Target, a response regulatory domain-containing protein (possibly just one domain of it): MSPTLPGNTGLPCRLILVVEDEPTIREFLCEILEDEGFATQGVPTADEALVFIDRHPEQVRLLLTDITMPGTLNGAGLANRVRERWPAMPVLVMSGYETPQSSGIRYPVSFIRKPWTIGQILDSVGDALKPEGGRLQ

Starting binder, a nanobody numbered sequentially along its chain: EVQLVESGGGLVQAGGSLGLSCSASGLTGIPYFMGWYRQAPGKQREFVARITLRMRTRYADTVKGRFTISRDNAKNTVYLQMNSLKPEDTAVYYCSSFTENAEEYWGQGTLVTVSS

Here is the predicted structure of the unmutated complex.
């Protein structure tokens, strides 16, 4: 079941927010992650991603974003703003750049270089969701 | 090198049934998605059904309840069972696969004609 917006019943469904402007790739990424048991929400732009996170920051367990997207804000700008405003939120970036710094990202993020494989996506998502040095949920 | 070959197309009366299959060869592994699209004369290609490696399925609204997708990973083969066929289901049906390397492959298509 895809996640719904937050209700007032039971444990909130924490989701991976997928930011990708190409609709076919966005749908495939969400389906791959959902097939692995993750809840997802896809949005086509960095601006829509910020609106979503601002309304429901506790619902987003990982931001997965492409760097290159149309609009006033690209994925590097999104990553920077998210890390500034929500420093506990893991960010995973898919990029054609060699490093996150080459794209203008100023904060530590997880990074997948394009072209990627499904295995790389799933491994990187799993690693990004692991608690740092802890056994706490 | 990678080839997707559809079979099972043909002429069928409205209300009838038809099963399509698509065999993939030349792949080095099991594709993550296998699926079906169709293109009617004078229209754009449209999504019909897709199935993941873990057997999660998705259908276009126009075929839900009438079509069933399944796959056999040992044979790298995807199937489409089409029931309660309507004349508007007339189209060339294309098999697709989406590999581990995020590469998409297409078959050449098989014609399904549904007569009234």
């Amino acid at each position: 079941m895809s996640p719904t917006l937050p209700g007032n019943t039971g444990l909130p469904c924490r989701l991976i927010l997928v930011v990708e402007d190409e609709p076919t790739i966005r749908e495939f990424l969400c389906e791959i992650l959902e097939d692995e048991g993750f809840a997802t929400q896809g949005v086509p732009t960095a601006d829509e991603a910020l609106v979503f996170i601002d309304r429901h920051p506790e619902q987003v367990r990982l931001l997965l974003t492409d760097i290159t997207m149309p609009g006033t804000l690209n994925g590097a700008g999104l990553a920077n703003r998210v890390r500034e405003r929500w420093p506990a939120m893991p960010v995973l970036v898919m990029s054609g750049y060699e490093t996150p710094q080459s794209s203008g990202i100023r904060y530590p993020v997880s990074f997948i270089r394009k072209p990627w494989t499904i295995g790389q996506i799933l491994d990187s998502v799993g690693d990004a969701l692991k608690p740092e040095g802890g056994r706490l949920q | 090198e990678v080839q997707l070959v559809e079979s099972g197309g043909g002429l069928v009366q409205a209300g009838g049934s038809l099963g399509l299959s698509c065999s993939a060869s030349g792949l080095t592994g099991i594709p993550y998605f296998m699926g079906w699209y169709r293109q009617a004369p004078g229209k754009q290609r449209e999504f019909v059904a897709r199935i993941t490696l873990r057997m999660r399925t998705r259908y276009a609204d126009t075929v839900k309840g009438r079509f069933t997708i399944s796959r056999d990973n040992a044979k790298n083969t995807v199937y489409l069972q089409m029931n309660s066929l309507k004349p508007e289901d007339t189209a060339v049906y294309y098999c697709s696969s989406f590999t581990e390397n995020a590469e998409e492959y297409w078959g050449q298509g098989t014609l399904v004609t549904v007569s009234s």

The site is mostly helical. It includes the target's Thr24, Ile25, Phe28, Ile32 and Ile118, the acidic Glu27, Glu31, Glu34 and Asp35, and the loop residues Trp116 and Thr117. The nanobody's CDR1 (Tyr32, Phe33) and CDR3 (Phe98, Glu100, Ala102) cover the hydrophobic part, while arginines in CDR2 face the acids. Every structure and change in binding here is a prediction, not a measurement. Mutations are always in the binder, and each trial is compared with the parent, the best design so far.

Trial 1 combines F33L, F98W and E100D. Phe33 rests on the target's Phe28, Glu31 and Ile32, and Phe98 on Phe28 and Ile118. Glu100 packs against Ile118 and hydrogen-bonds to its backbone and that of Gly119. The set yields a predicted binder about equivalent to the parent, so it is not kept. Leu33 loses Ile32, Trp98 trades Ile118 for Thr24 and Ile25, and Asp100 retains only the backbone bond to Ile118. Gains and losses may simply cancel.

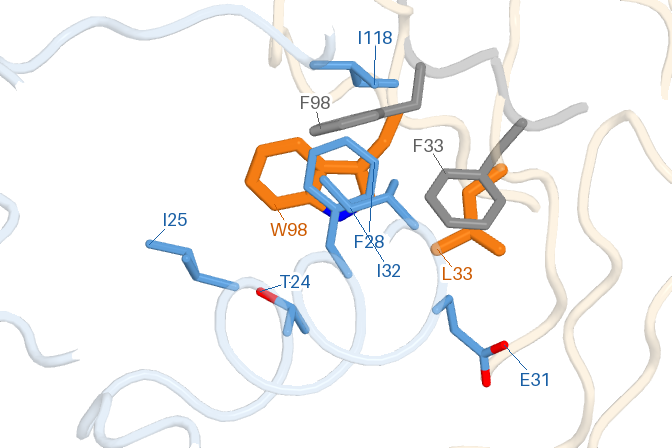
F98W and F33L near the target's Thr24, Ile25, Phe28 and Glu31, with old side chains gray, new ones orange and target residues blue. Only one of the repeated predictions is pictured each time, with dashes for its possible hydrogen bonds; a bond that most other predictions lack is treated as absent in the text.

Trial 2 tries R54Y, R56Q and N101H. Arg54 lies against the target's Asp35 and forms a salt bridge with Glu36, Arg56 bonds to the backbone of Glu34, and Asn101 grazes Trp116 and Thr117. What happens to predicted binding is that it goes down sharply. The variant has no reliable pose, but removing two positive charges beside an acidic helix is a plausible cause.

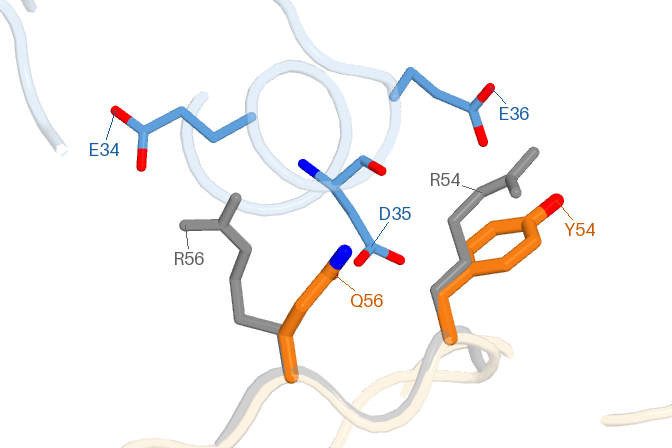
R54Y and R56Q overlaid on the parent's pose, by the target's Glu34, Asp35 and Glu36.

Trial 3 brings Y32F, F33L and T52R. Tyr32 touches the target's Ile32 and Ile118, both it and Thr52 pack against and hydrogen-bond to Asp35, and Phe33 sits on Phe28, Glu31 and Ile32. The model reports improved binding, and this becomes the parent.

The pose shifts. Phe32 gives up its hydrogen bond but adds Phe28 and Glu31 to its packing, while Leu33 keeps Phe28 and Glu31. Arg52 forms salt bridges with Glu31, Glu34 and Asp35. The binder's framework Tyr37 now reaches Thr24 and Glu27, though Arg56 loses its bond to Glu34 and Phe98 leaves Ile118. A long cation among clustered acids is an attractive explanation, but the three mutations share the credit.

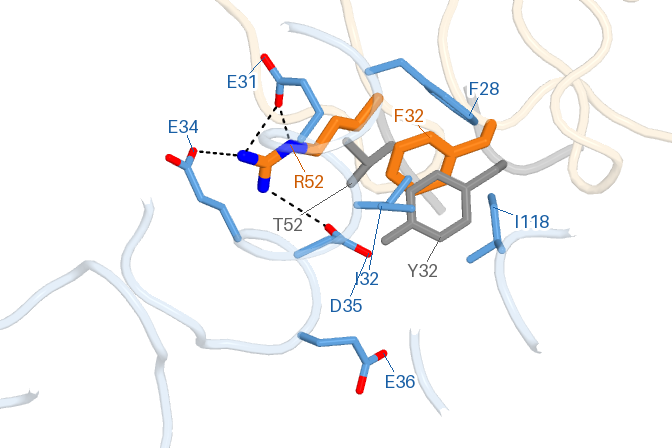
Y32F and T52R with the target's Phe28, Glu31, Ile32, Glu34 and Asp35.

Trial 4 makes R54K, R58Y and E100T. In the new parent, Arg54 pairs with the target's Asp35, Arg58 pairs with Glu31 and Glu34, and Glu100 has its backbone bond to Ile118. Of the two designs, the better predicted binder is the parent, by far. The variant cannot be placed with confidence. Tyrosine cannot make Arg58's salt bridges, and lysine keeps the charge at 54 but not arginine's broad hydrogen-bonding head, so either could contribute.

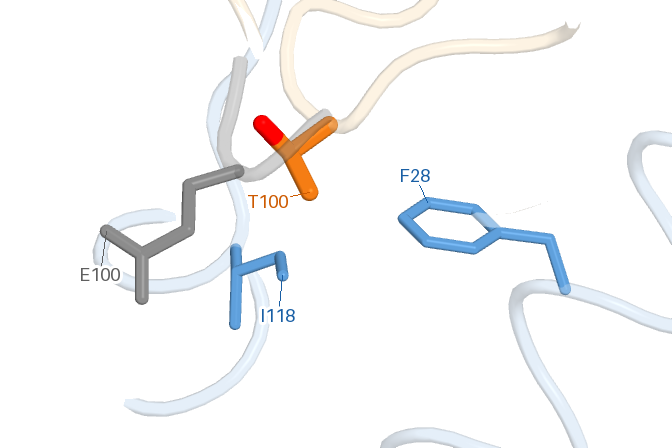
E100T near the target's Phe28 and Ile118.

Trial 5 pairs L33I with F98L. Leu33 contacts the target's Phe28 and Glu31, and Phe98 now lies over Thr24, Ile25 and Phe28. The prediction marks this as probably a much worse binder, with no dependable pose. Both swaps stay hydrophobic, so shape may be the issue: isoleucine branches closer to the backbone, and leucine lacks the flat ring at 98.

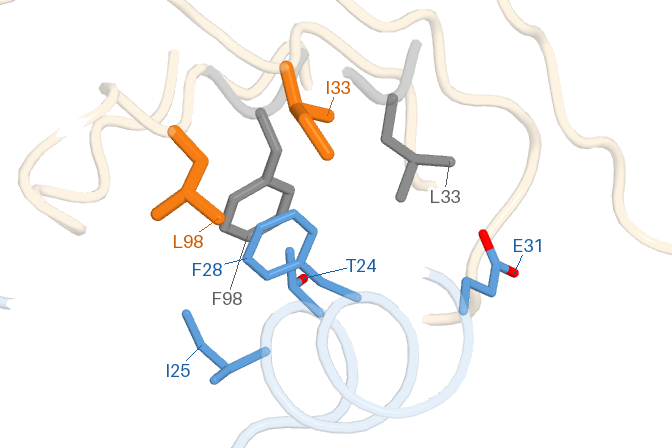
F98L and L33I beside the target's Thr24, Ile25, Phe28 and Glu31.

Trial 6 tests F32L and R58L. Phe32 spans the target's Phe28, Glu31, Ile32, Asp35 and Ile118, and Arg58 bridges to Glu31 and Glu34. Predicted binding, given these mutations, drops steeply, and no clear complex emerges. Leucine would likely cover less surface at 32, and at 58 it offers the glutamates no countercharge.

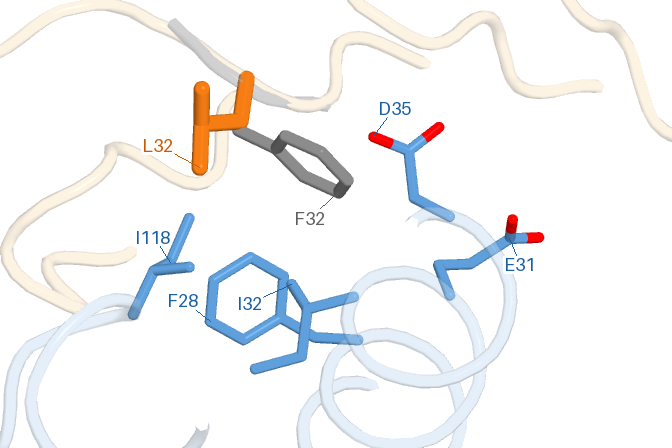
F32L overlaid on the parent's pose, among the target's Phe28, Ile32 and Ile118.

Trial 7 combines F32Y, R58Y and N101G. Phe32 occupies the patch around the target's Ile32, Arg58 holds Glu31 and Glu34, and Asn101 only brushes Trp116 and Thr117. Together they yield a far looser binder in the model, and its placement is uncertain. The lost charge at 58 is again a suspect, though the added hydroxyl or a more flexible CDR3 could also matter.

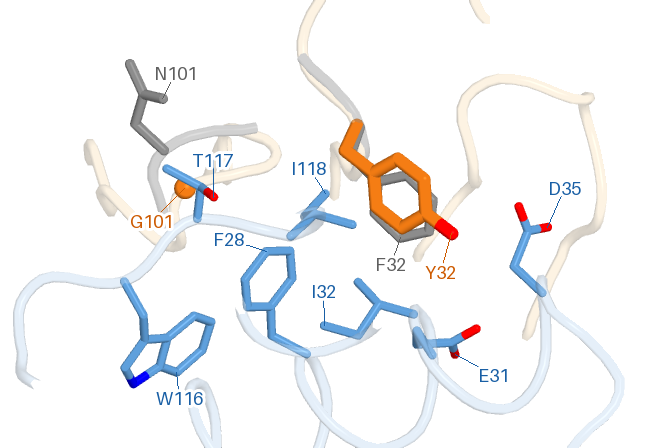
F32Y and N101G overlaid on the parent's pose, with the target's Phe28, Ile32, Trp116 and Thr117.

Trial 8 takes R58Y with A102L. Arg58 pairs with the target's Glu31 and Glu34, and Ala102 tucks against Phe28 and Trp116. Computed binding goes down a long way, leaving no trustworthy pose. Leucine may be too bulky beside those rings, but every variant lacking Arg58 has scored poorly, so I would not blame position 102 from this alone.

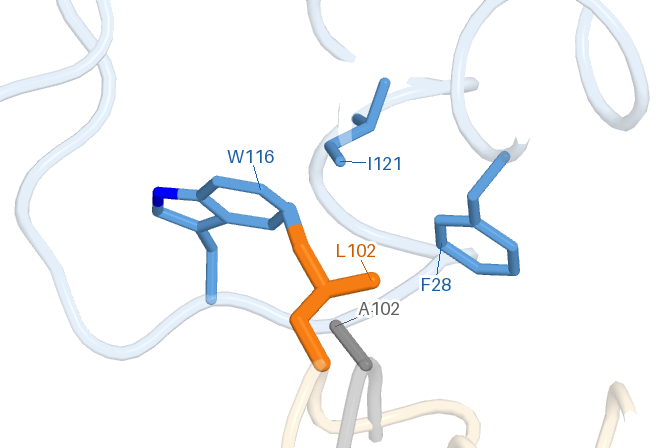
A102L near the target's Phe28, Trp116 and Ile121.

Trial 9 makes R52K and A102W. Arg52 engages the target's Glu31, Glu34 and Asp35, while Ala102 sits by Phe28 and Trp116. The model's verdict is severely impaired binding, without a settled pose. Net charge is unchanged here, which suggests that lysine cannot span the acids as arginine does, that tryptophan does not fit, or both.

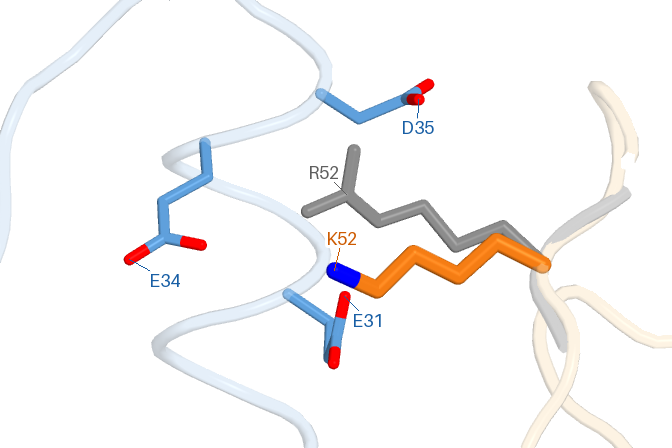
R52K overlaid on the parent's pose, facing the target's Glu31, Glu34 and Asp35.

Trial 10 tries R52A, R54Y and A102F. Both arginines form salt bridges with the target's Asp35, Arg52 also reaches Glu31 and Glu34, and Ala102 meets Phe28 and Trp116. Between parent and variant, the prediction strongly prefers the parent. No convincing complex forms in the model, perhaps because the variant both strips charge from CDR2 and adds bulk at 102.

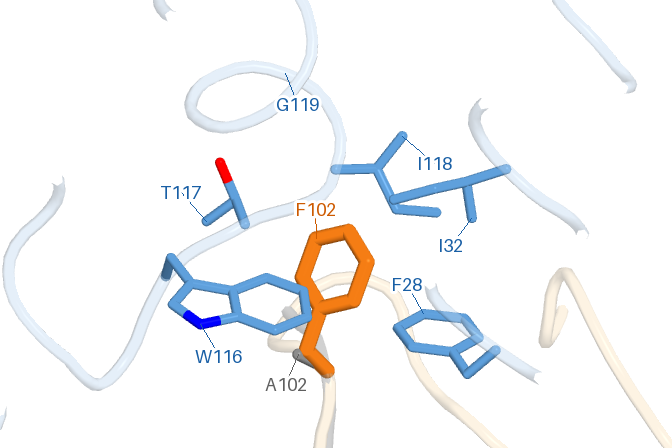
A102F overlaid on the parent's pose, near the target's Phe28, Trp116 and Ile118.

Trial 11 combines F32Y, R52T and E104Q. Phe32 covers the target's Phe28, Ile32 and their neighbors, Arg52 sits among Glu31, Glu34 and Asp35, and CDR3's Glu104 hydrogen-bonds to Thr24. By the computation, this is probably a far worse binder.

This time there are contacts to read. Tyr32 and Thr52, the starting residues, resume their hydrogen bonds to Asp35, and Gln104 merely packs on Thr24. The salt bridges from 52 disappear, Tyr32 and Leu33 lose Glu31, and Tyr37 lets go of Thr24 and Glu27. Arg56 picks up Glu34 and Asp35, apparently too little to compensate. This supports Phe32 and Arg52 as a pair, although E104Q muddies the comparison.

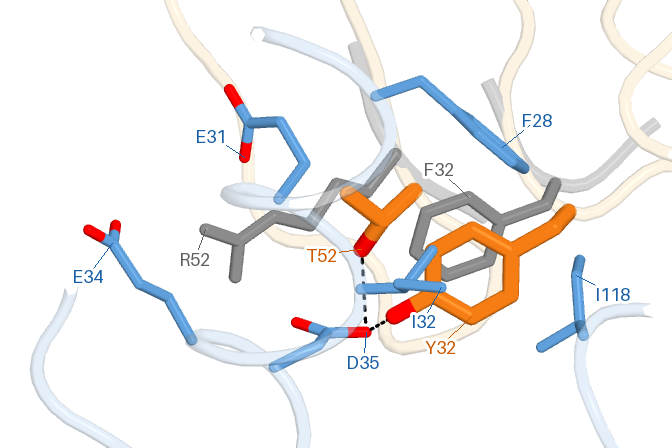
F32Y and R52T with the target's Phe28, Glu31, Ile32, Glu34 and Asp35.

Trial 12 pairs F32Y with T99S. Phe32 lies across the target's Phe28, Ile32 and Ile118, along with Glu31 and Asp35, while Thr99 hardly touches Phe28 and Ile118. Modelled binding falls heavily, and the pose is unresolved. The hydroxyl at 32 may be unwelcome in the shifted arrangement, or Thr99 may help shape CDR3. The contacts do not settle it.

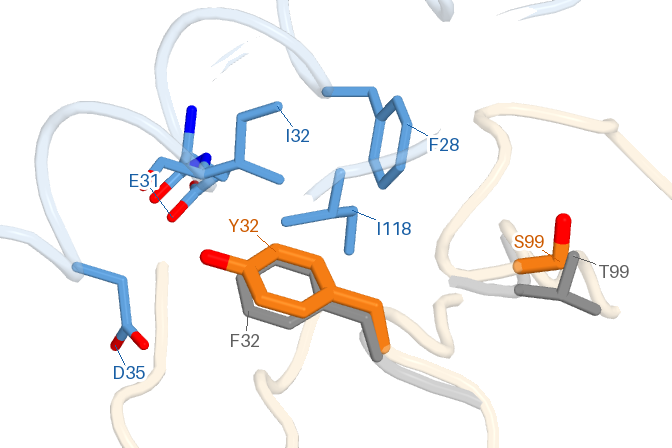
F32Y and T99S overlaid on the parent's pose, by the target's Phe28, Ile32 and Ile118.

Trial 13 brings F98A, N101Y and A102K. Phe98 covers the target's Thr24, Ile25 and Phe28, Asn101 skims Trp116 and Thr117, and Ala102 contacts Phe28 and Trp116. These changes yield a much looser predicted binder with no reliable placement. Alanine probably leaves a gap at 98, while lysine puts a long, charged chain beside aromatic rings.

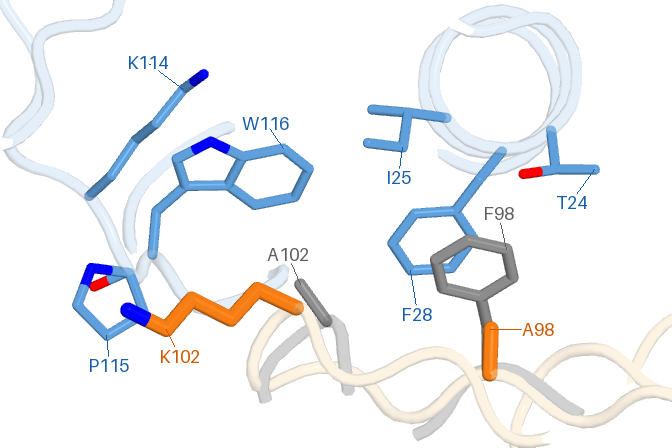
A102K and F98A overlaid on the parent's pose, near the target's Ile25, Phe28, Lys114 and Trp116.

Trial 14 tests F32Y and R54E. Phe32 packs around the target's Ile32 and against Asp35, which is also Arg54's salt-bridge partner. Expected binding goes down drastically, and the model finds no firm pose. A glutamate facing Asp35 and Glu36 should be repelled, although F32Y, present in other poor variants, may contribute too.

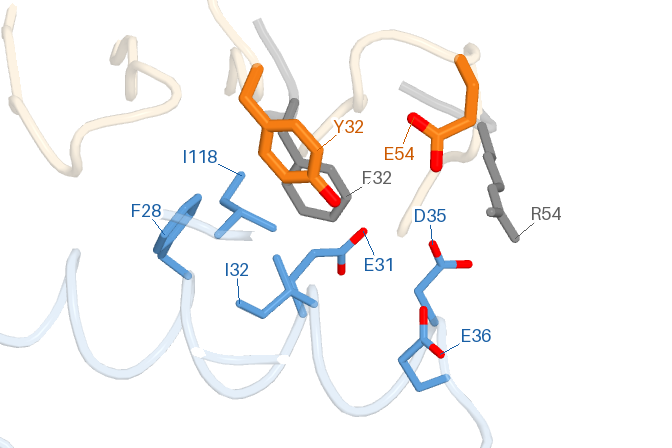
F32Y and R54E near the target's Ile32, Asp35 and Glu36.

Trial 15 makes F98W and E104H. Phe98 rests on the target's Thr24, Ile25 and Phe28, and Glu104 hydrogen-bonds to Thr24. The model returns improved binding, and both mutations carry forward. Trp98 touches the same residues as before, while His104 packs against Thr24 without the hydrogen bond. The larger ring may fill the patch better, and dropping a negative charge may suit this acidic face. F98W was also in the neutral first trial, so its own share is uncertain.

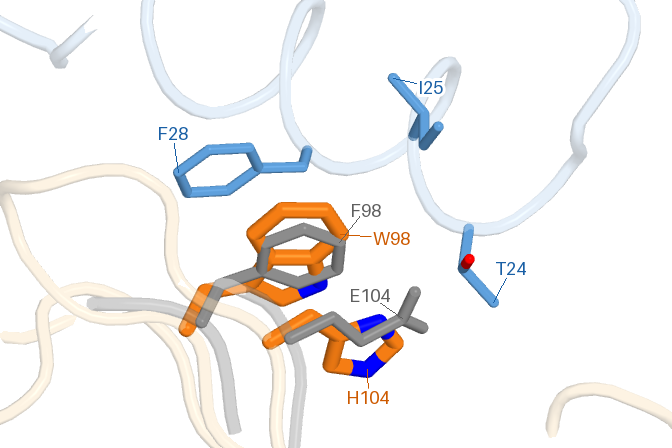
F98W and E104H against the target's Thr24, Ile25 and Phe28.

Trial 16 combines L53R, E100D and N101L. Leu53 has no stable contact with the target, Glu100 makes its backbone bond to Ile118, and Asn101 now packs against Thr117. Of parent and variant, the better predicted binder is the variant, so all three are kept. Asp100 retains the bond and adds packing on Ile118, and Leu101 offers Thr117 a more hydrophobic surface. Arg53 makes no lasting contact either, though its charge could help at a distance. The contacts explain the gain only in part.

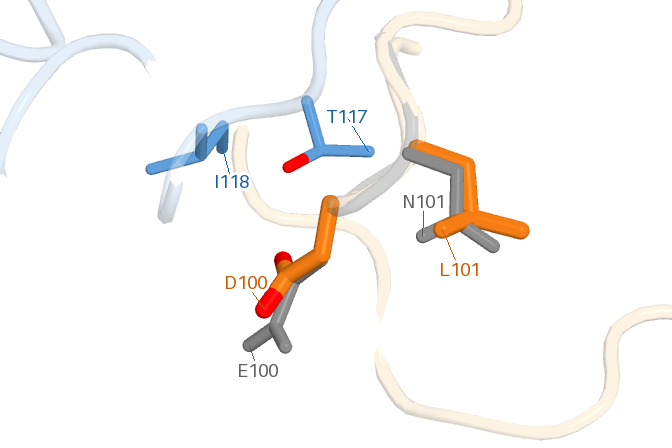
E100D and N101L beside the target's Thr117 and Ile118.

That variant is the best overall, carrying Y32F, F33L, T52R, L53R, F98W, E100D, N101L and E104H. It is predicted to bind far better than the starting nanobody, with a confidently modelled interface.

Final sequence: EVQLVESGGGLVQAGGSLGLSCSASGLTGIPFLMGWYRQAPGKQREFVARIRRRMRTRYADTVKGRFTISRDNAKNTVYLQMNSLKPEDTAVYYCSSWTDLAEHYWGQGTLVTVSS

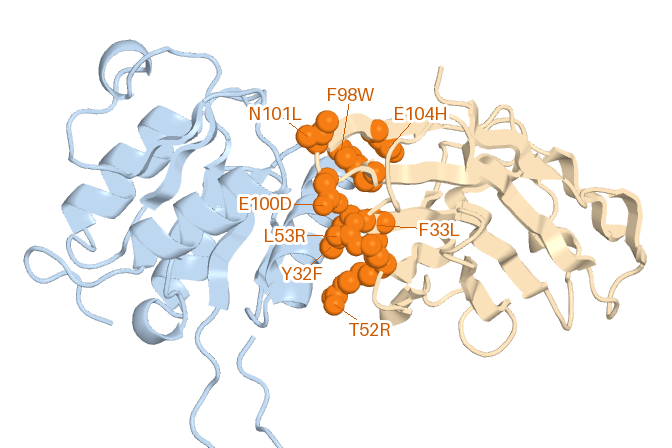
The final complex, with the target pale blue, the binder pale orange and side chains that differ from the start as orange spheres.

For this target, the predictions favor arginines against the acidic helix. The binder's Arg50 takes Glu27 and Glu31, Arg52 spans Glu31, Glu34 and Asp35, Arg54 holds Asp35, and Arg58 holds Glu34. They also favor close packing around the target's Phe28, with phenylalanine at binder position 32, leucine at 33, a large aromatic at 98 and a small alanine at 102. At the edges, the binder's Asp100 keeps a backbone bond to Ile118, Leu101 meets Thr117, and Tyr37, His104 and Trp106 gather around Thr24.

The modelled results argue against replacing the arginines at 52, 54 or 58 (even with lysine at the first two), shrinking 98, enlarging 102, or swapping Phe32 for leucine or tyrosine. Every trial changes several residues at once, so these are recurring patterns, and no single mutation's effect is isolated.